User: The target is a toxin from Gammaproteobacteria: MPAYHLTPDAQADLIEIRRYTIQEWGTNQSQSYLSELRQAISLLAESPSLGKHRTDVGTGVLSFPHGSHVIYYIKHSSHIVVFAVLHQRMLPSHHLTQRNII

The starting antibody Fv is: VH: QVQLVQSGAEVKKPGSSVKVSCKASGYTRPGLEVSWVRQAPGQGLEYLGYIFKFYDADNYNDKFKGRVTITADKSTSTAYMELSSLRSEDTAVYYCARNTGIRNYIAMPVWGQGTMVTVSS VL: DVVMTQSPLSLPVTLGQPASISCRSSQSLLRNNGNNYLYWFQQRPGQSPRRLIYKGSNRDSGVPDRFSGSGSGTDFTLKISRVEAEDVGVYYCMQDIQLPDTFGQGTKLEIK

Expert: The structures and outcomes that follow are all computed predictions, and none has been checked by experiment.

User: With H: and L: marking the sequentially numbered heavy and light chains, and target residues unprefixed, what comes of Y to Q at position H:55 plus N to E at position L:32?

Expert: Predicted binding is sharply reduced. Originally, H:Y55 hydrogen-bonds to the target's H69 and rests against H87 and M90, while L:N32 bonds to the L50 backbone and touches F64. The variant has no reliable docked position. Losing the aromatic ring or putting an acid near the backbone could each be responsible. The starting design remains the current lead.

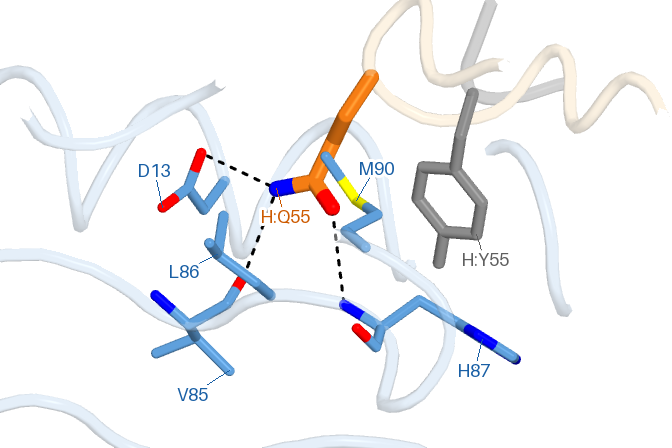
Y to Q at position H:55, with the old binder overlaid on the new pose, the old side chain gray, the new one orange, and target D13, V85, L86, H87 and M90 blue. In every panel, a dashed line is a polar contact in that particular model; the discussion ignores those that don't recur across predictions.

User: What about I to L at position H:102?

Expert: Predicted affinity increases. In CDR-H3, isoleucine lies against the target's W25 and bonds to it through the backbone. Leucine keeps the packing, reaches Y33 and makes backbone hydrogen bonds with S68 instead. Moving the branch point away from the main chain probably helps it settle between these aromatic residues. This becomes the current lead.

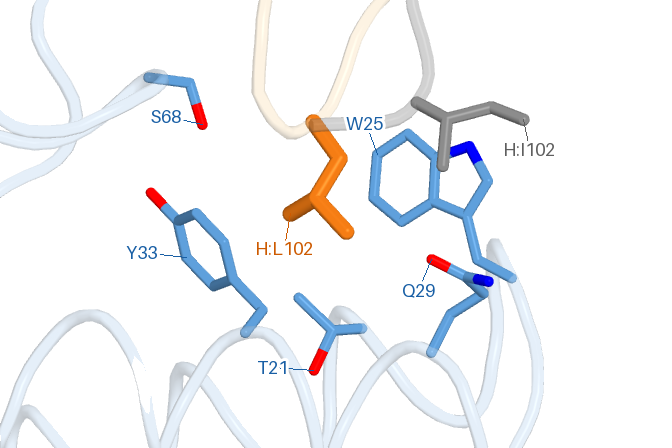
I to L at position H:102, among target T21, W25, Q29, Y33 and S68.

User: And L to P at position H:102 with Y to P at position H:105?

Expert: The modelled interface deteriorates badly. H:P102 retains leucine's contacts and adds T21, but H:P105 meets G67, S68 and Q88, giving up tyrosine's packing against H87 and R89. H:Y50 also loses its bond to the R89 backbone. The missing ring is a plausible cause, though either proline could strain the loop. Neither is kept.

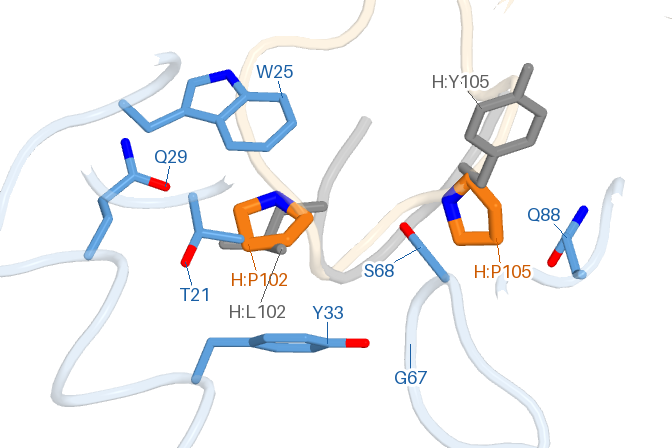
L to P at position H:102 and Y to P at position H:105, with target W25, Y33, S68 and Q88.

User: How does G to L at position H:101 fare?

Expert: It is predicted to diminish binding. Glycine only grazes W25 and S68, whereas leucine presses against E24 and makes a backbone bond to W25. Next door, however, H:L102 loses W25, Y33 and its bond to the S68 backbone. The added bulk seems to displace a well-seated neighbour, so glycine stays.

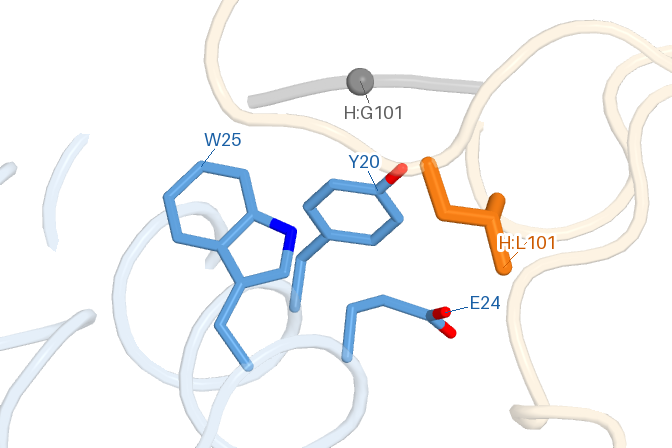
G to L at position H:101, beside target Y20, E24 and W25.

User: What does D to S at position L:96 do?

Expert: Predicted binding is essentially unchanged. This CDR-L3 aspartate only brushes Q88 and R89, and serine still brushes R89. The acid apparently contributes little despite the nearby arginine. The current lead stands.

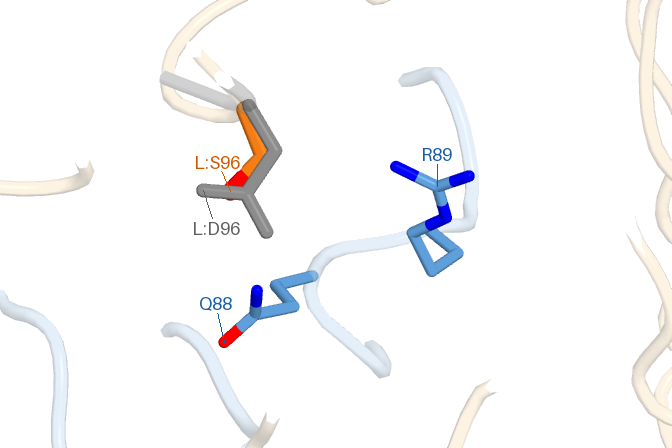
D to S at position L:96, near target Q88 and R89.

User: And N to W at position H:99?

Expert: The modelled interaction gets weaker. Tryptophan lies against R89, which the CDR-H3 asparagine scarcely reaches, but H:A57 loses contact with M90. A large ring may disturb the fit around an arginine that is already well surrounded. It is not adopted.

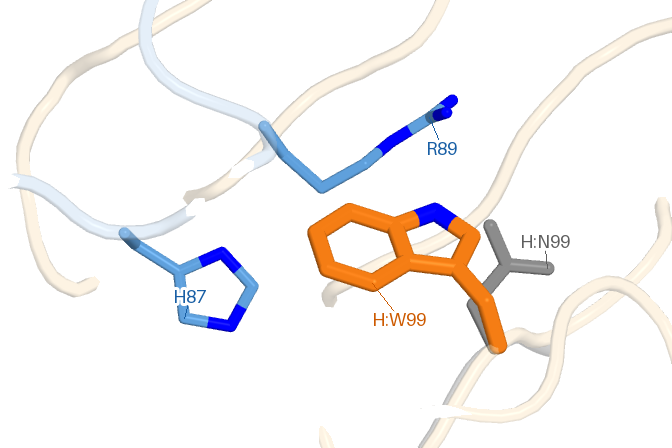
N to W at position H:99, with target H87 and R89.

User: What about E to N at position H:33 plus D to N at position H:56?

Expert: Predicted affinity decreases. H:E33 in CDR-H1 forms a salt bridge with R89, while the shorter, neutral asparagine finds no lasting partner. Position H:56 just skims the target's H95 either way. The lost charge pair is the likelier cause, although the substitutions are not separated. Both acids stay.

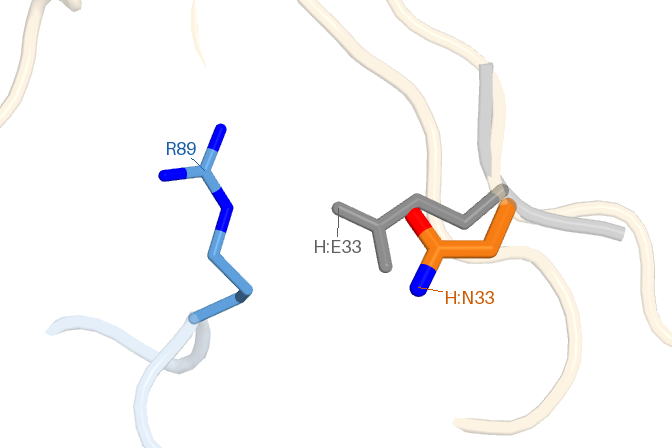
E to N at position H:33, with target R89.

User: What happens with Y to F at position H:55 alone?

Expert: The modelled interaction gets far weaker. Tyrosine bonds to the target's H69 and covers H87 and M90; with phenylalanine, no dependable binding arrangement emerges. Only the hydroxyl is removed, which suggests that this CDR-H2 site needs a polar tip on its ring. Tyrosine is retained.

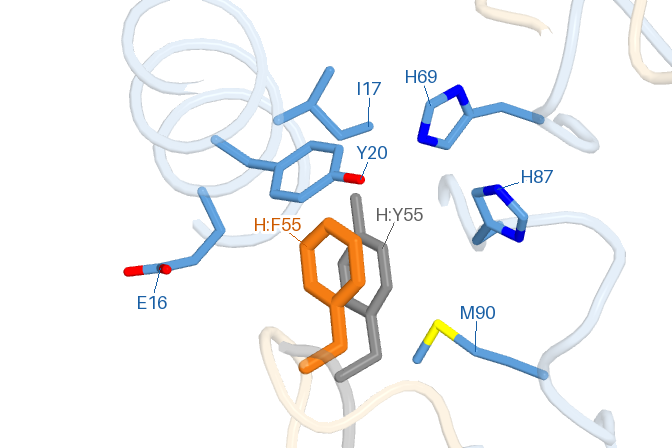
Y to F at position H:55, with target E16, Y20, H69, H87 and M90.

User: And A to F at position H:57 with Y to H at position L:37?

Expert: Predicted affinity stays about level. Phenylalanine extends alanine's M90 contact to the target's R89, L91 and H95, while either residue at L:37 hardly meets Q88. Meanwhile, the bonds from H:Y50 to R89 and H:Y55 to H69 disappear, as does H:N59's contact with L91. Gains and losses may cancel, and the H69 bond alone seems insufficient to explain the importance of H:Y55. The current lead is kept.

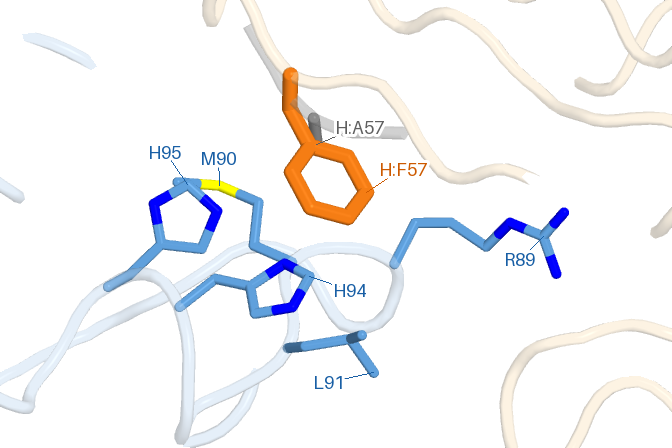
A to F at position H:57, alongside target R89, M90, L91, H94 and H95.

User: What about Y to F at position H:55 combined with I to T at position H:106?

Expert: The pair is predicted to diminish binding greatly. H:I106 has no persistent target contact to lose, unlike H:Y55, and the variant cannot be placed with confidence. This resembles phenylalanine alone, so threonine offers no evident rescue. The pair is dropped.

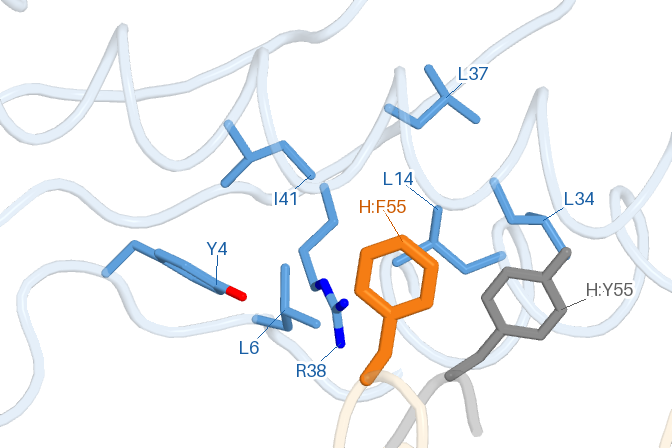
Y to F at position H:55, with the old binder overlaid on the new pose and target Y4, L6, L14, L34 and L37 shown.

User: And Y to E at position H:105 with N to I at position L:33?

Expert: Predicted binding is reduced. Tyrosine spans S68, H87, Q88 and R89 on the target, and L:N33 touches P65, but neither replacement holds a contact. H:I106 moves onto S68 and Q88, while L:N32 lets go of L50 and F64. Glutamate is probably a poor substitute for a broad ring, though the light-chain disturbance may matter too. Neither carries forward.

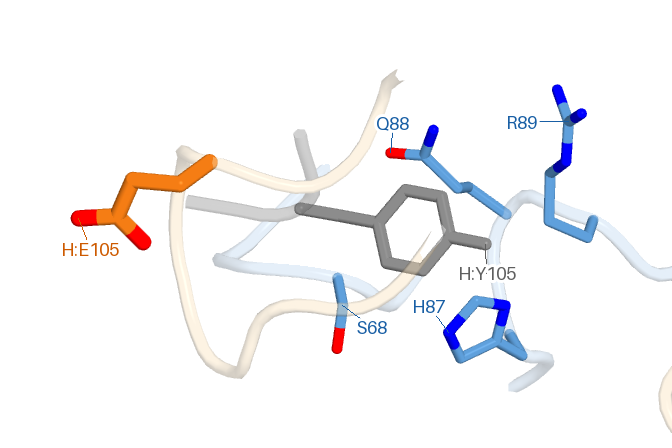
Y to E at position H:105, with target S68, H87, Q88 and R89.

User: How about N to H at position H:99?

Expert: The modelled interaction is about as strong as before. Like asparagine, histidine sits at the fringe of R89. H:P30 gains Q23 and H:A57 loses M90. Tryptophan loses that same M90 contact, so the loss alone is unlikely to explain its penalty; the smaller ring may simply fit more easily. Asparagine stays.

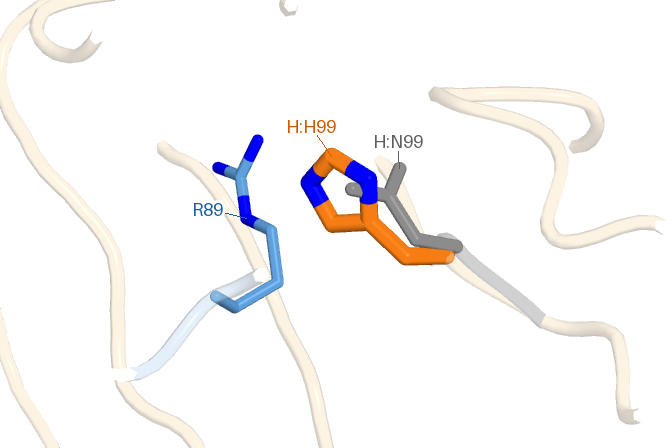
N to H at position H:99, near target R89.

User: What comes of R to L at position H:103 plus N to I at position L:32?

Expert: Predicted affinity decreases steeply, and the docking becomes uncertain. H:R103 forms a salt bridge with E36, hydrogen-bonds to Q29 and S32, and leans on Y33. L:N32 bonds to the L50 backbone beside F64 and P65. Hydrophobic side chains cannot supply those polar bonds, which may explain the result without singling out either substitution. Both are discarded.

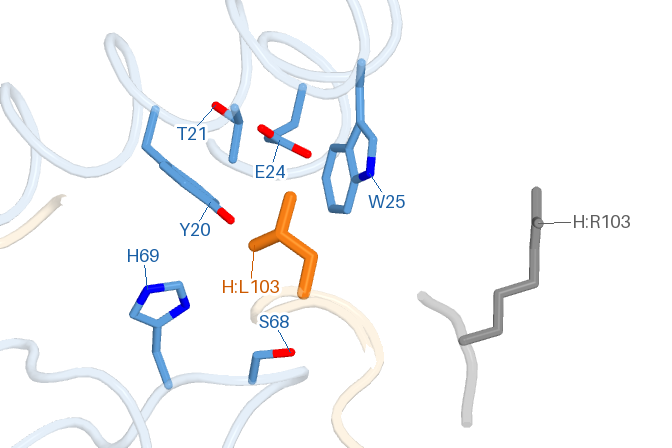
R to L at position H:103, with the old binder overlaid on the new pose and target Y20, E24, W25 and S68 shown.

User: And D to S at position H:56 with R to W at position L:31?

Expert: The modelled interface deteriorates severely, leaving no trustworthy pose. H:D56 is only marginally in touch with the target's H95, as is L:R31 with P65 and V70, so the contacts do not explain such a large effect. The current lead holds.

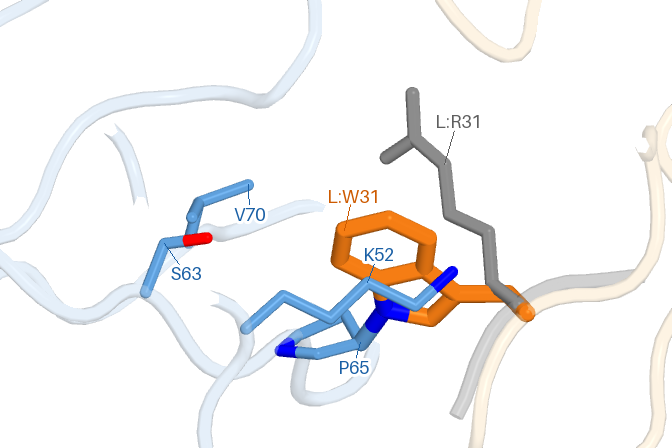
R to W at position L:31, with target K52, S63, P65 and V70.

User: What does R to G at position H:29 do?

Expert: It is predicted to boost binding. Arginine bonds to the Q23 backbone and lies along E24, whereas glycine hardly reaches E24. Its neighbour H:P30, however, now nestles against Y20, Q23 and E24. A small, flexible residue may let CDR-H1 sit closer to this helix. The variant becomes the current lead.

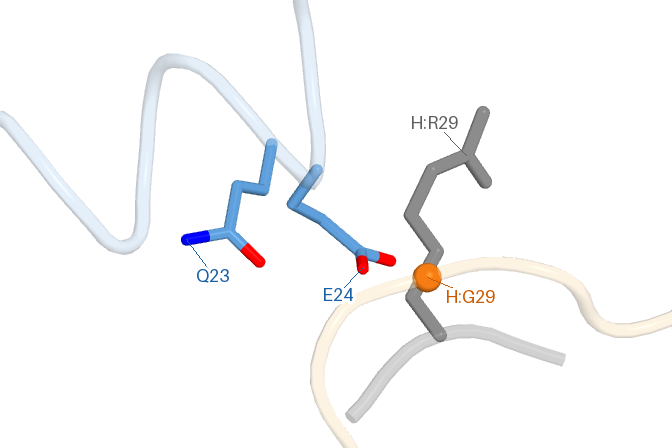
R to G at position H:29, beside target Q23 and E24.

User: And F to Y at position H:54 with I to T at position H:106?

Expert: Predicted binding is improved. Tyrosine preserves the ring contact with Y20, and also touches and hydrogen-bonds to E16. Position H:106 has no stable partner before or after. A hydroxyl donating to an acid is the likelier explanation, but neither substitution is tried alone. Both enter the current lead.

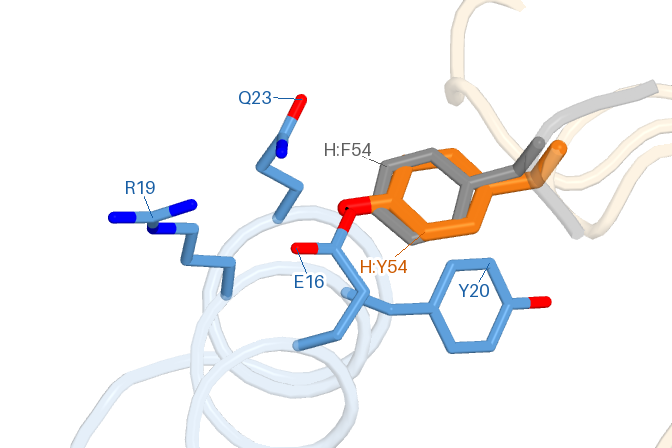
F to Y at position H:54, with target E16, R19, Y20 and Q23.

User: What about R to K at position H:103 plus Y to M at position L:37?

Expert: The modelled interaction gets stronger. Lysine gives up the Q29 bond but keeps the E36 salt bridge, S32 bond and Y33 contact, and adds packing against S32. L:M37, like tyrosine, only grazes Q88. Elsewhere, L:R31 bonds to Q88 and no longer sits near the like-charged K52, L:N32 bonds to the S63 backbone, and H:F52 meets R89, although H:Y105 loses Q88. These adjustments may supply the benefit, and could stem from either substitution. Both are kept.

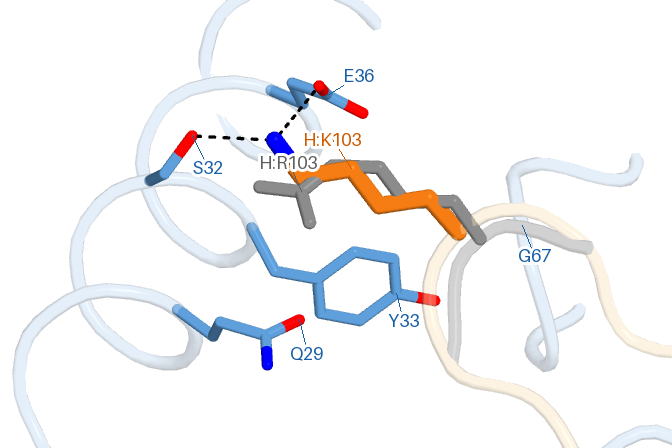
R to K at position H:103, among target Q29, S32, Y33, E36 and G67.

User: Which design is best overall?

Expert: That last variant, whose predicted binding is greatly improved over the start, with a confidently modelled interface. It carries H:G29, H:Y54, H:L102, H:K103, H:T106 and L:M37.

Its sequence is: VH: QVQLVQSGAEVKKPGSSVKVSCKASGYTGPGLEVSWVRQAPGQGLEYLGYIFKYYDADNYNDKFKGRVTITADKSTSTAYMELSSLRSEDTAVYYCARNTGLKNYTAMPVWGQGTMVTVSS VL: DVVMTQSPLSLPVTLGQPASISCRSSQSLLRNNGNNMLYWFQQRPGQSPRRLIYKGSNRDSGVPDRFSGSGSGTDFTLKISRVEAEDVGVYYCMQDIQLPDTFGQGTKLEIK

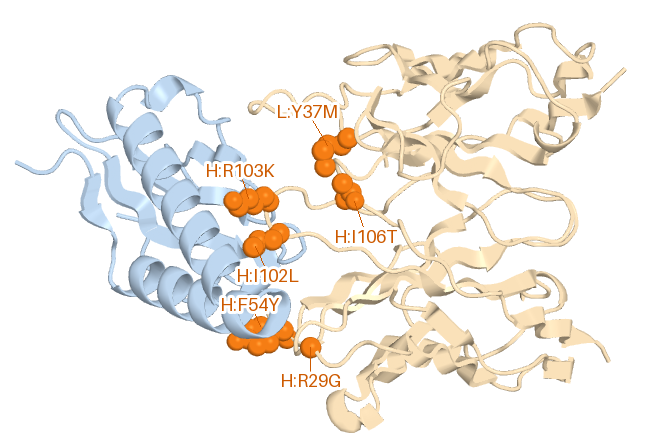
The whole final complex, with the target pale blue, the binder pale orange and side chains that differ from the start as orange spheres.

User: What does this target want from a binder?

Expert: The predictions favor surrounding the target's R89 with acids at H:33 and L:101, hydrogen-bonding tyrosines at H:47 and H:50, and an aromatic ring at H:52. Nearby, they favor tyrosine at H:55 against H87 and M90, and a broad ring at H:105 against S68 and H87.

Along the target's helices, they favor leucine at H:102 against W25 and Y33, with its backbone bonded to S68, and a positive charge at H:103 facing E36. Glycine at H:29 appears to help H:P30 pack, and tyrosine at H:54 suits E16 and Y20. Asparagines at L:32 and L:33 cover F64 and P65, with L:N32 also bonding to the target's backbone.

They argue against removing the H:Y55 hydroxyl, adding bulk at H:101 or placing tryptophan at H:99. Less certainly, because the substitutions come in pairs, they disfavor neutralizing H:E33, prolines in CDR-H3, hydrophobic residues at H:103 and L:32, and serine at H:56 with tryptophan at L:31.